Researcher: The target is a bacterial nuclear transport factor 2 family protein: MPALPDRRTMLRVGLATAVPAAVVAATAVPAAAHTPALRERDVTRWMTAYLKAWQTKDADAVVRLFTPDAEYQSVPSVPDQMFRGSRQIHDYWVGVTAPQTGMSGIQGTPIVSGNRAAIEIWVTMQVPSDTDGTMGWVTLIETNILDFATPTLCSRNIEYSRIMTGKIAPPAGWGRR

The starting design is a 65-residue minibinder: DDDRRAAYRFLFMRFGFPDLLAAYAEAAANKGKSDEARKEYERVKKAFFRVVKELQRQGIIFPDD

Modelled complex:
């Protein structure tokens, strides 16, 4: 069996290895004790902005949903797929959305416990299938595990997802409580 | 098919291998033009599937067929 190269060794492609930076100091415990509790409505509003930023390819709008030193894992627990801070999150979103068109997404009702939320999304989009401009449909089913620093700002996003070929509609009643 | 290739492109763009995907597509388009182009295609194809296998080892699920 030929040796399996890692991405950095074999291809030297532009994926930066994110070394975790020190988390920007959080507000003092007394200030956090006065912060309003995270509600389902806060998470729904946050994800609405997230999906709109995705649809319009607005990486700056995505960044504004996160704390300045937020963690972002596009694959759970893979160090090379972790992005930290505004610049890395921005650059990830620019790159990943660049080939996409016709993105449409819906969200389910969030599950909230303390400052942590789980929310599922169902997203369809077209992506080039070849270099000649031919397009294909993909469907992404994803759950985001989100830690909120405030009711409007996420400090950690972990994505669990499945990709399906084609433009597939969610089942009736999907995502409802 | 077009949807399957689109899904592979999405995954390669998401995980930072767009240059290899582009190289594979170009090499495939050129493979019949000369013996050197065919050899380059085989080299790039091996690199492409090594990346697919490594991403699968990391837990990334590629769509079936």
């Amino acid at each position: 069996m030929p040796a399996l190269p890692d991405r950095r060794t074999m291809l030297r492609v532009g994926l930066a290895t994110a070394v975790p930076a020190a988390v920007v100091a959080a507000t003092a415990v007394p200030a956090a004790a006065h912060t309003p509790a995270l509600r389902e409505r806060d998470v729904t509003r946050w994800m609405t902005a997230y999906l709109k930023a995705w649809q319009t390819k607005d990486a700056d709008a995505v960044v504004r949903l996160f704390t300045p030193d937020a963690e972002y894992q596009s694959v759970p627990s893979v160090p090379d797929q972790m992005f930290r801070g505004s610049r890395q999150i921005h650059d990830y979103w620019v790159g990943v959305t660049a080939p996409q068109t016709g993105m449409s997404g819906i969200q389910g009702t969030p599950i909230v416990s303390g400052n942590r939320a789980a929310i599922e999304i169902w997203v369809t989009m077209q992506v080039p299938s070849d270099t000649d401009g031919t397009m294909g449909w993909v469907t992404l089913i994803e759950t985001n595990i989100l830690d909120f620093a405030t009711p409007t700002l996420c400090s950690r996003n972990i994505e669990y997802s499945r990709i399906m070929t084609g433009k597939i509609a969610p089942p009736a009643g999907w995502g409802r409580r | 098919d077009d949807d399957r290739r689109a899904a592979y492109r999405f995954l390669f763009m998401r995980f930072g291998f767009p240059d290899l995907l582009a190289a594979y597509a170009e090499a495939a388009a050129n493979k019949g033009k000369s013996d050197e182009a065919r050899k380059e295609y085989e080299r790039v194809k091996k690199a492409f599937f090594r990346v697919v296998k490594e991403l699968q080892r990391q837990g990334i699920i590629f769509p079936d067929d």

How does it sit?

Modeller: All structures and binding effects here are computed predictions, not measurements. The binder leans mainly on helix 1. Its Ala6 and Phe10 lie against the target's strands around Val127, while its Arg14 pairs with target Glu142 and Glu159. Near the binder's C-terminus, Ile60 and Pro63 touch target Val75 and Thr165, respectively. Each variant is compared with the baseline, the best design so far.

Researcher: Is Ala6Pro/Arg14Lys harmful or helpful?

Modeller: Harmful, the predictions suggest. In the baseline, Ala6 nestles against target Val127, Ser129 and Gly136, and Arg14 supplements its salt bridges with hydrogen bonds to target Tyr92 and Ser161. The variant has no reliable placement. Proline may distort helix 1, but the two substitutions cannot be judged separately here.

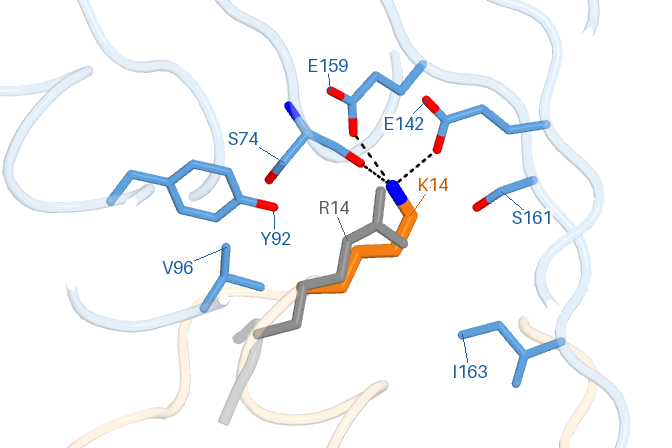
Arg14Lys is shown with the old side chain gray, the new one orange, and target residues, including Tyr92, Glu142 and Glu159, blue. Dashes in these pictures mark polar contacts in a single prediction; a bond that most other predictions lack is treated as absent in the text.

Researcher: If Gln58Leu were adopted, would it be worth keeping?

Modeller: No, predicted binding declines. Gln58, on helix 3, rests against target Val78. Leucine might seem a natural partner for valine, yet the variant finds no convincing binding position, and that contact does not explain why.

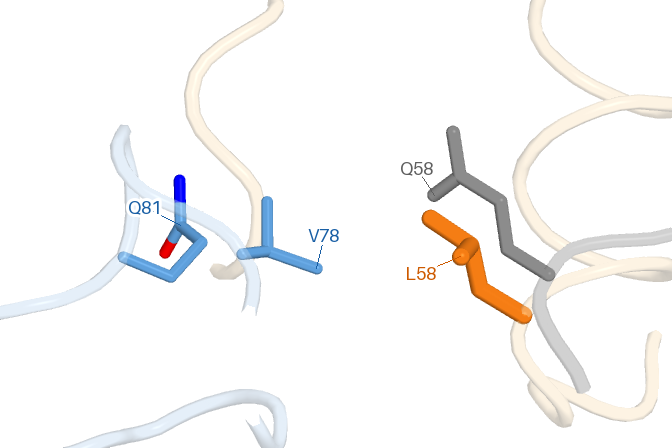
Gln58Leu is shown beside target Val78 and Gln81.

Researcher: Does binding get worse or better with Gly16Leu?

Modeller: Worse, according to the modelling. Gly16 sits in the loop after helix 1 without consistently touching the target, and with leucine the binder's placement becomes uncertain. The turn may need a backbone shape that glycine adopts more easily.

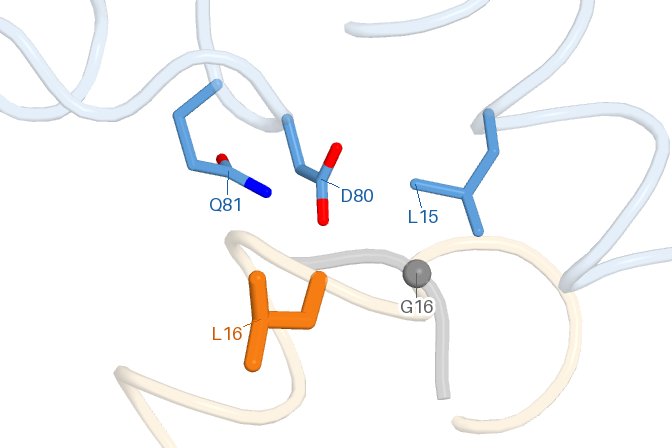
Gly16Leu appears with target Leu15, Asp80 and Gln81.

Researcher: Does Arg4Gln/Phe10Met hurt or help?

Modeller: It is predicted to hurt. On helix 1, Arg4 touches target Thr165, and Phe10 covers a hydrophobic patch of target Met125, Val127 and Ile163. No dependable complex emerges for the variant. Flexible methionine may cover that patch less well than a ring, though losing the arginine could also matter.

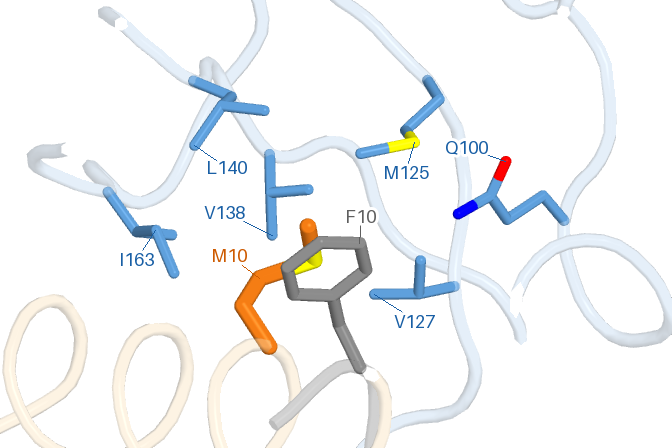
Phe10Met is shown among target Met125, Val127, Leu140 and Ile163.

Researcher: Would Phe15Tyr be worth keeping?

Modeller: Yes, predicted binding improves, and it enters the baseline. At the end of helix 1, the ring still meets target Val75 and Gln81, now also touching Ser74. Target Gln81 gains hydrogen bonds with the binder's Tyr15 backbone and Gln58. Tyrosine plausibly suits this partly polar edge by preserving aromatic packing while adding polarity.

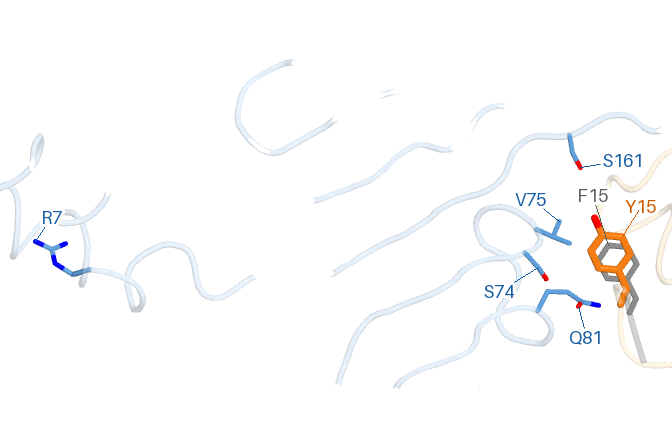
Phe15Tyr appears with target Ser74, Val75, Gln81 and Ser161.

Researcher: Can you tell me whether Ala7His/Phe10Asn makes binding worse or better?

Modeller: Far worse, by prediction. In helix 1, Ala7 only grazes target Val138, Ile163 and Thr165, while Phe10 lies against target Met125, Leu140 and Ile163. The variant cannot be placed with confidence. Asparagine probably leaves the hydrophobic patch poorly covered, and histidine may crowd the strands; either could contribute.

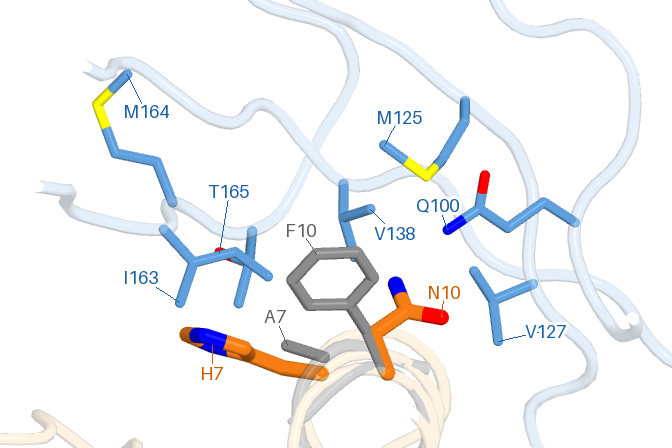
Ala7His/Phe10Asn is laid onto the earlier design's pose, near target Met125, Val138, Ile163 and Thr165.

Researcher: Is Arg14Lys/Phe62Glu harmful or helpful?

Modeller: Helpful, the predictions suggest, and both carry forward. The binder shifts. Lys14 keeps the salt bridges to target Glu142 and Glu159, trading arginine's contacts with Tyr92 and Val96 for hydrogen bonds to the Ser74 backbone and, through its own backbone, Gln81. In the binder's C-terminal loop, Phe62 has no steady partner, whereas Glu62 hydrogen-bonds to the backbone and side chain of target Thr165. That new attachment may explain the gain, but neither substitution appears alone.

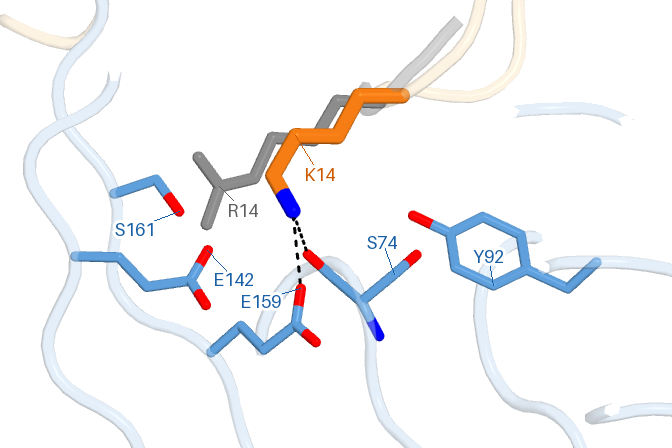
Arg14Lys is shown with the old binder laid onto the new pose, near target Ser74, Tyr92, Glu142 and Glu159.

Researcher: If Arg9Leu were adopted, would it deserve to stay?

Modeller: No, modelled binding declines. Arg9 stretches from helix 1 along target Val127, Pro128, Ser129 and Asp130; leucine reaches only Val127. Binder Arg5 and Leu21 also lose contacts with Asp130. A long, positive side chain seems better matched to this acidic loop.

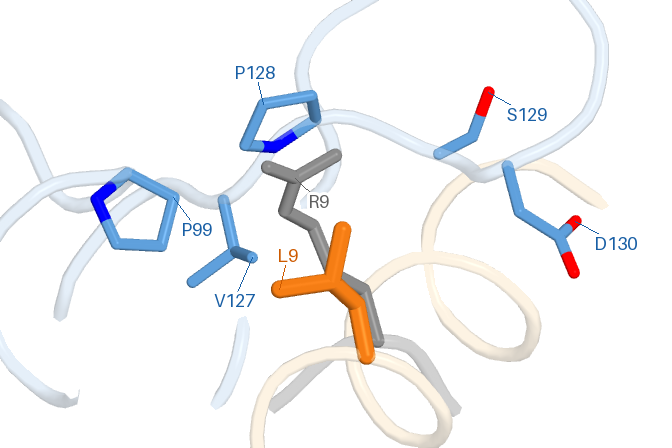
Arg9Leu appears alongside target Val127, Pro128, Ser129 and Asp130.

Researcher: Is binding worse or better with Ala25Gln?

Modeller: Better, as modelled, so it joins the baseline. On helix 2, Ala25 scarcely reaches target Asp130, while the longer glutamine rests against Thr131. Binder Asp2 and Ala6 regain contact with target Ser129, although binder Arg5 lets go of Asp130. Extra reach toward this polar loop is a plausible benefit.

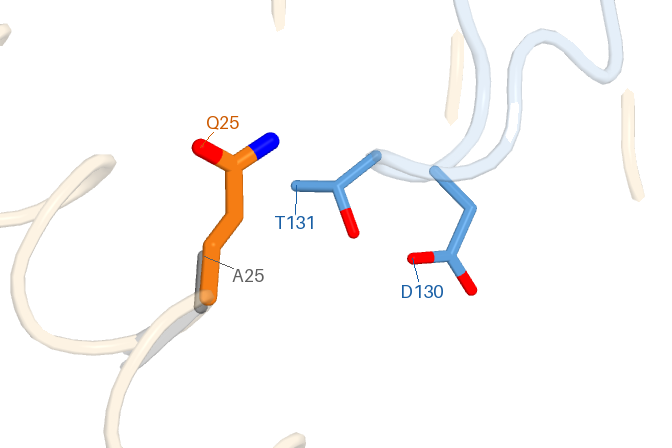
Ala25Gln is shown with target Asp130 and Thr131.

Researcher: Does Val51Leu/Glu62Thr hurt or help?

Modeller: It is predicted to hurt badly. Neither valine nor leucine at 51, in helix 3, steadily touches the target here. Thr62 stays against target Met164 and gains a backbone hydrogen bond with Ile163, but loses glutamate's bonds to Thr165. Removing the carboxylate may be costly, or leucine may disturb the binder's own packing.

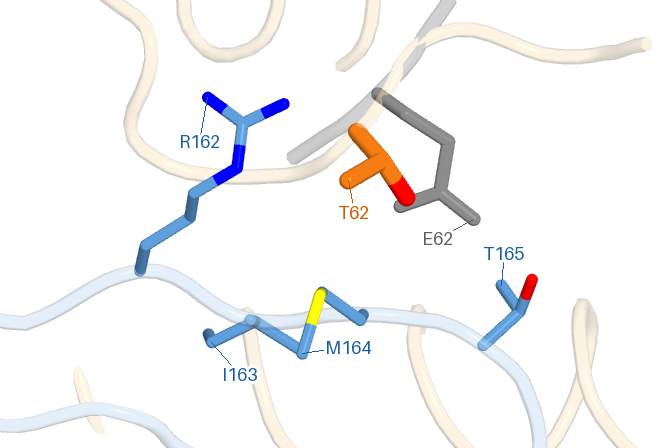
Glu62Thr appears beside target Ile163, Met164 and Thr165.

Researcher: Would Ala6Arg/Tyr15Asn be worth adopting?

Modeller: No, predicted binding falls sharply. Baseline Ala6 fits against target Val127, Ser129 and Gly136, and Tyr15 against target Val75 and Ile163. The variant yields no trustworthy arrangement. Arginine may be too bulky for alanine's space, while asparagine removes an aromatic surface, and their shares of the loss are unknown.

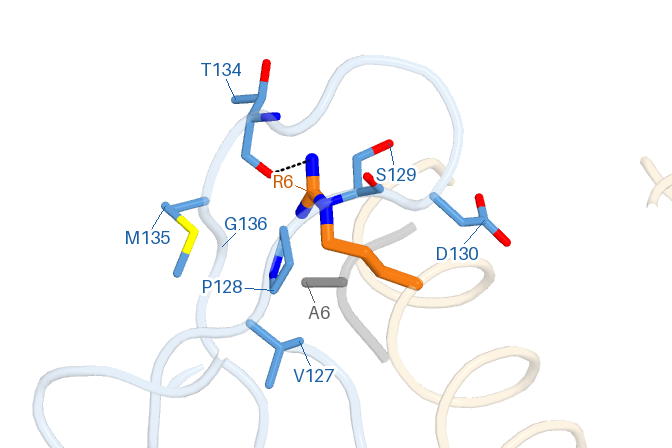
Ala6Arg is shown among target Val127, Ser129 and Gly136.

Researcher: Does Lys14Trp make binding worse or better?

Modeller: Worse, by prediction. Tryptophan finds hydrophobic contacts with target Trp54, Val96 and Leu140, but gives up lysine's salt bridges to Glu142 and Glu159 and its hydrogen bonds with Ser74 and Gln81. The added packing apparently cannot make up for leaving those acids without their positive partner.

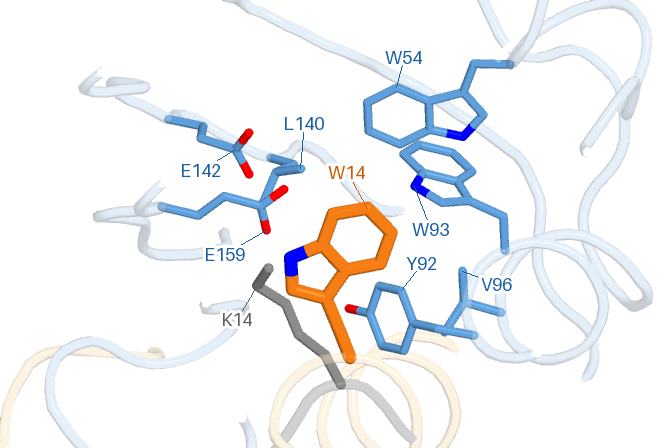
Lys14Trp appears with target Trp54, Val96, Leu140, Glu142 and Glu159.

Researcher: Is Ile60Leu harmful or helpful?

Modeller: Neither, apparently; predicted binding barely changes, and the baseline stays. Either residue in this loop makes a backbone-to-backbone hydrogen bond with target Ile163, which may explain the tolerance. Elsewhere, helix 1 exchanges contacts with target Ser129 for contacts with Asp130.

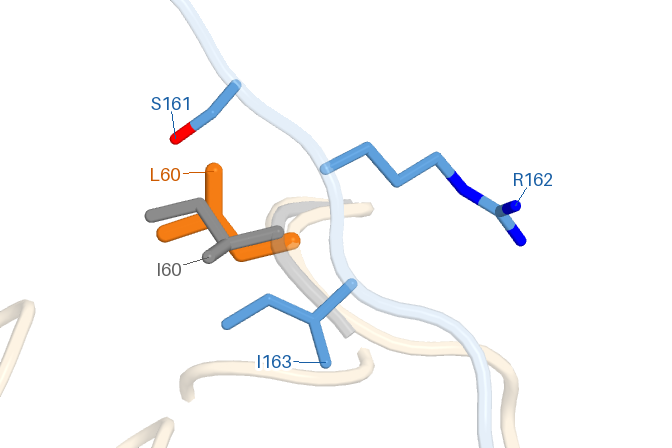
Ile60Leu is shown beside target Ser161, Arg162 and Ile163.

Researcher: If Ile60Leu/Glu62Asp were adopted, would it be worth keeping?

Modeller: Yes, computed binding improves, and both are kept. Leu60 retains its backbone bond with target Ile163. Asp62 preserves glutamate's contacts with target Met164 and Thr165, adding packing against Thr165 and its own backbone bond with Ile163. Binder Arg4 also gains a hydrogen bond to Thr165. Since Ile60Leu alone is about neutral, aspartate is the likely contributor, perhaps because its shorter side chain draws the loop toward the strand.

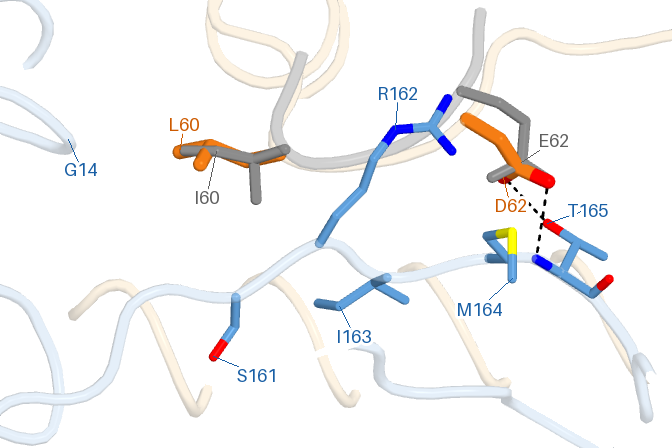
Ile60Leu/Glu62Asp appears along target Ser161 through Thr165.

Researcher: Does binding get worse or better with Gln25Asn/Asp62Glu?

Modeller: Worse, the modelling suggests. In this baseline, Gln25 touches target Asp130 and hydrogen-bonds to its backbone; the shorter asparagine only touches Thr131. Glu62 still holds target Thr165 but loses the backbone bond with Ile163. Side-chain length may matter at both sites, though this pair does not separate them.

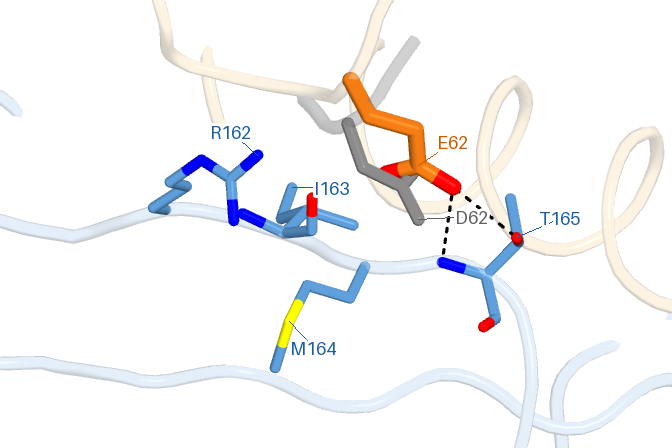
Asp62Glu is shown with target Ile163, Met164 and Thr165.

Researcher: Which design ranks best overall?

Modeller: The one carrying Arg14Lys/Phe15Tyr/Ala25Gln/Ile60Leu/Phe62Asp relative to the start. It is predicted to bind far better, with a confidently modelled interface. Its sequence is: DDDRRAAYRFLFMKYGFPDLLAAYQEAAANKGKSDEARKEYERVKKAFFRVVKELQRQGLIDPDD

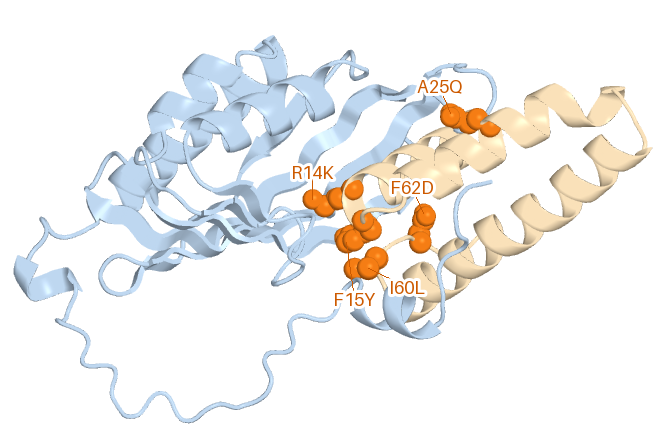
The whole final complex shows the target in pale blue and the binder in pale orange, with side chains that differ from the start as orange spheres.

Researcher: What does this target want from a binder?

Modeller: The predictions favor a first helix with small Ala6 against target Val127 and Gly136, and aromatic Phe10 over target Met125, Val127, Leu140 and Ile163, although the evidence for both comes from paired substitutions. That helix also benefits from positive charge at 14 near target Glu142 and Glu159, arginine at 9 along the Asp130 loop, and tyrosine at 15 beside target Val75.

Beyond that helix, they favor glutamine at 25 to reach target Asp130 and Thr131, and a short acidic residue at 62 that holds target Thr165 while the backbone pairs with Ile163. Binder position 60 accepts isoleucine or leucine.

They argue against proline or bulk at 6, removing the rings at 10 and 15, and leucine in place of Gly16 or Gln58. They also disfavor trading the charges at 9 and 14 for hydrophobic side chains, even where the replacement finds new packing.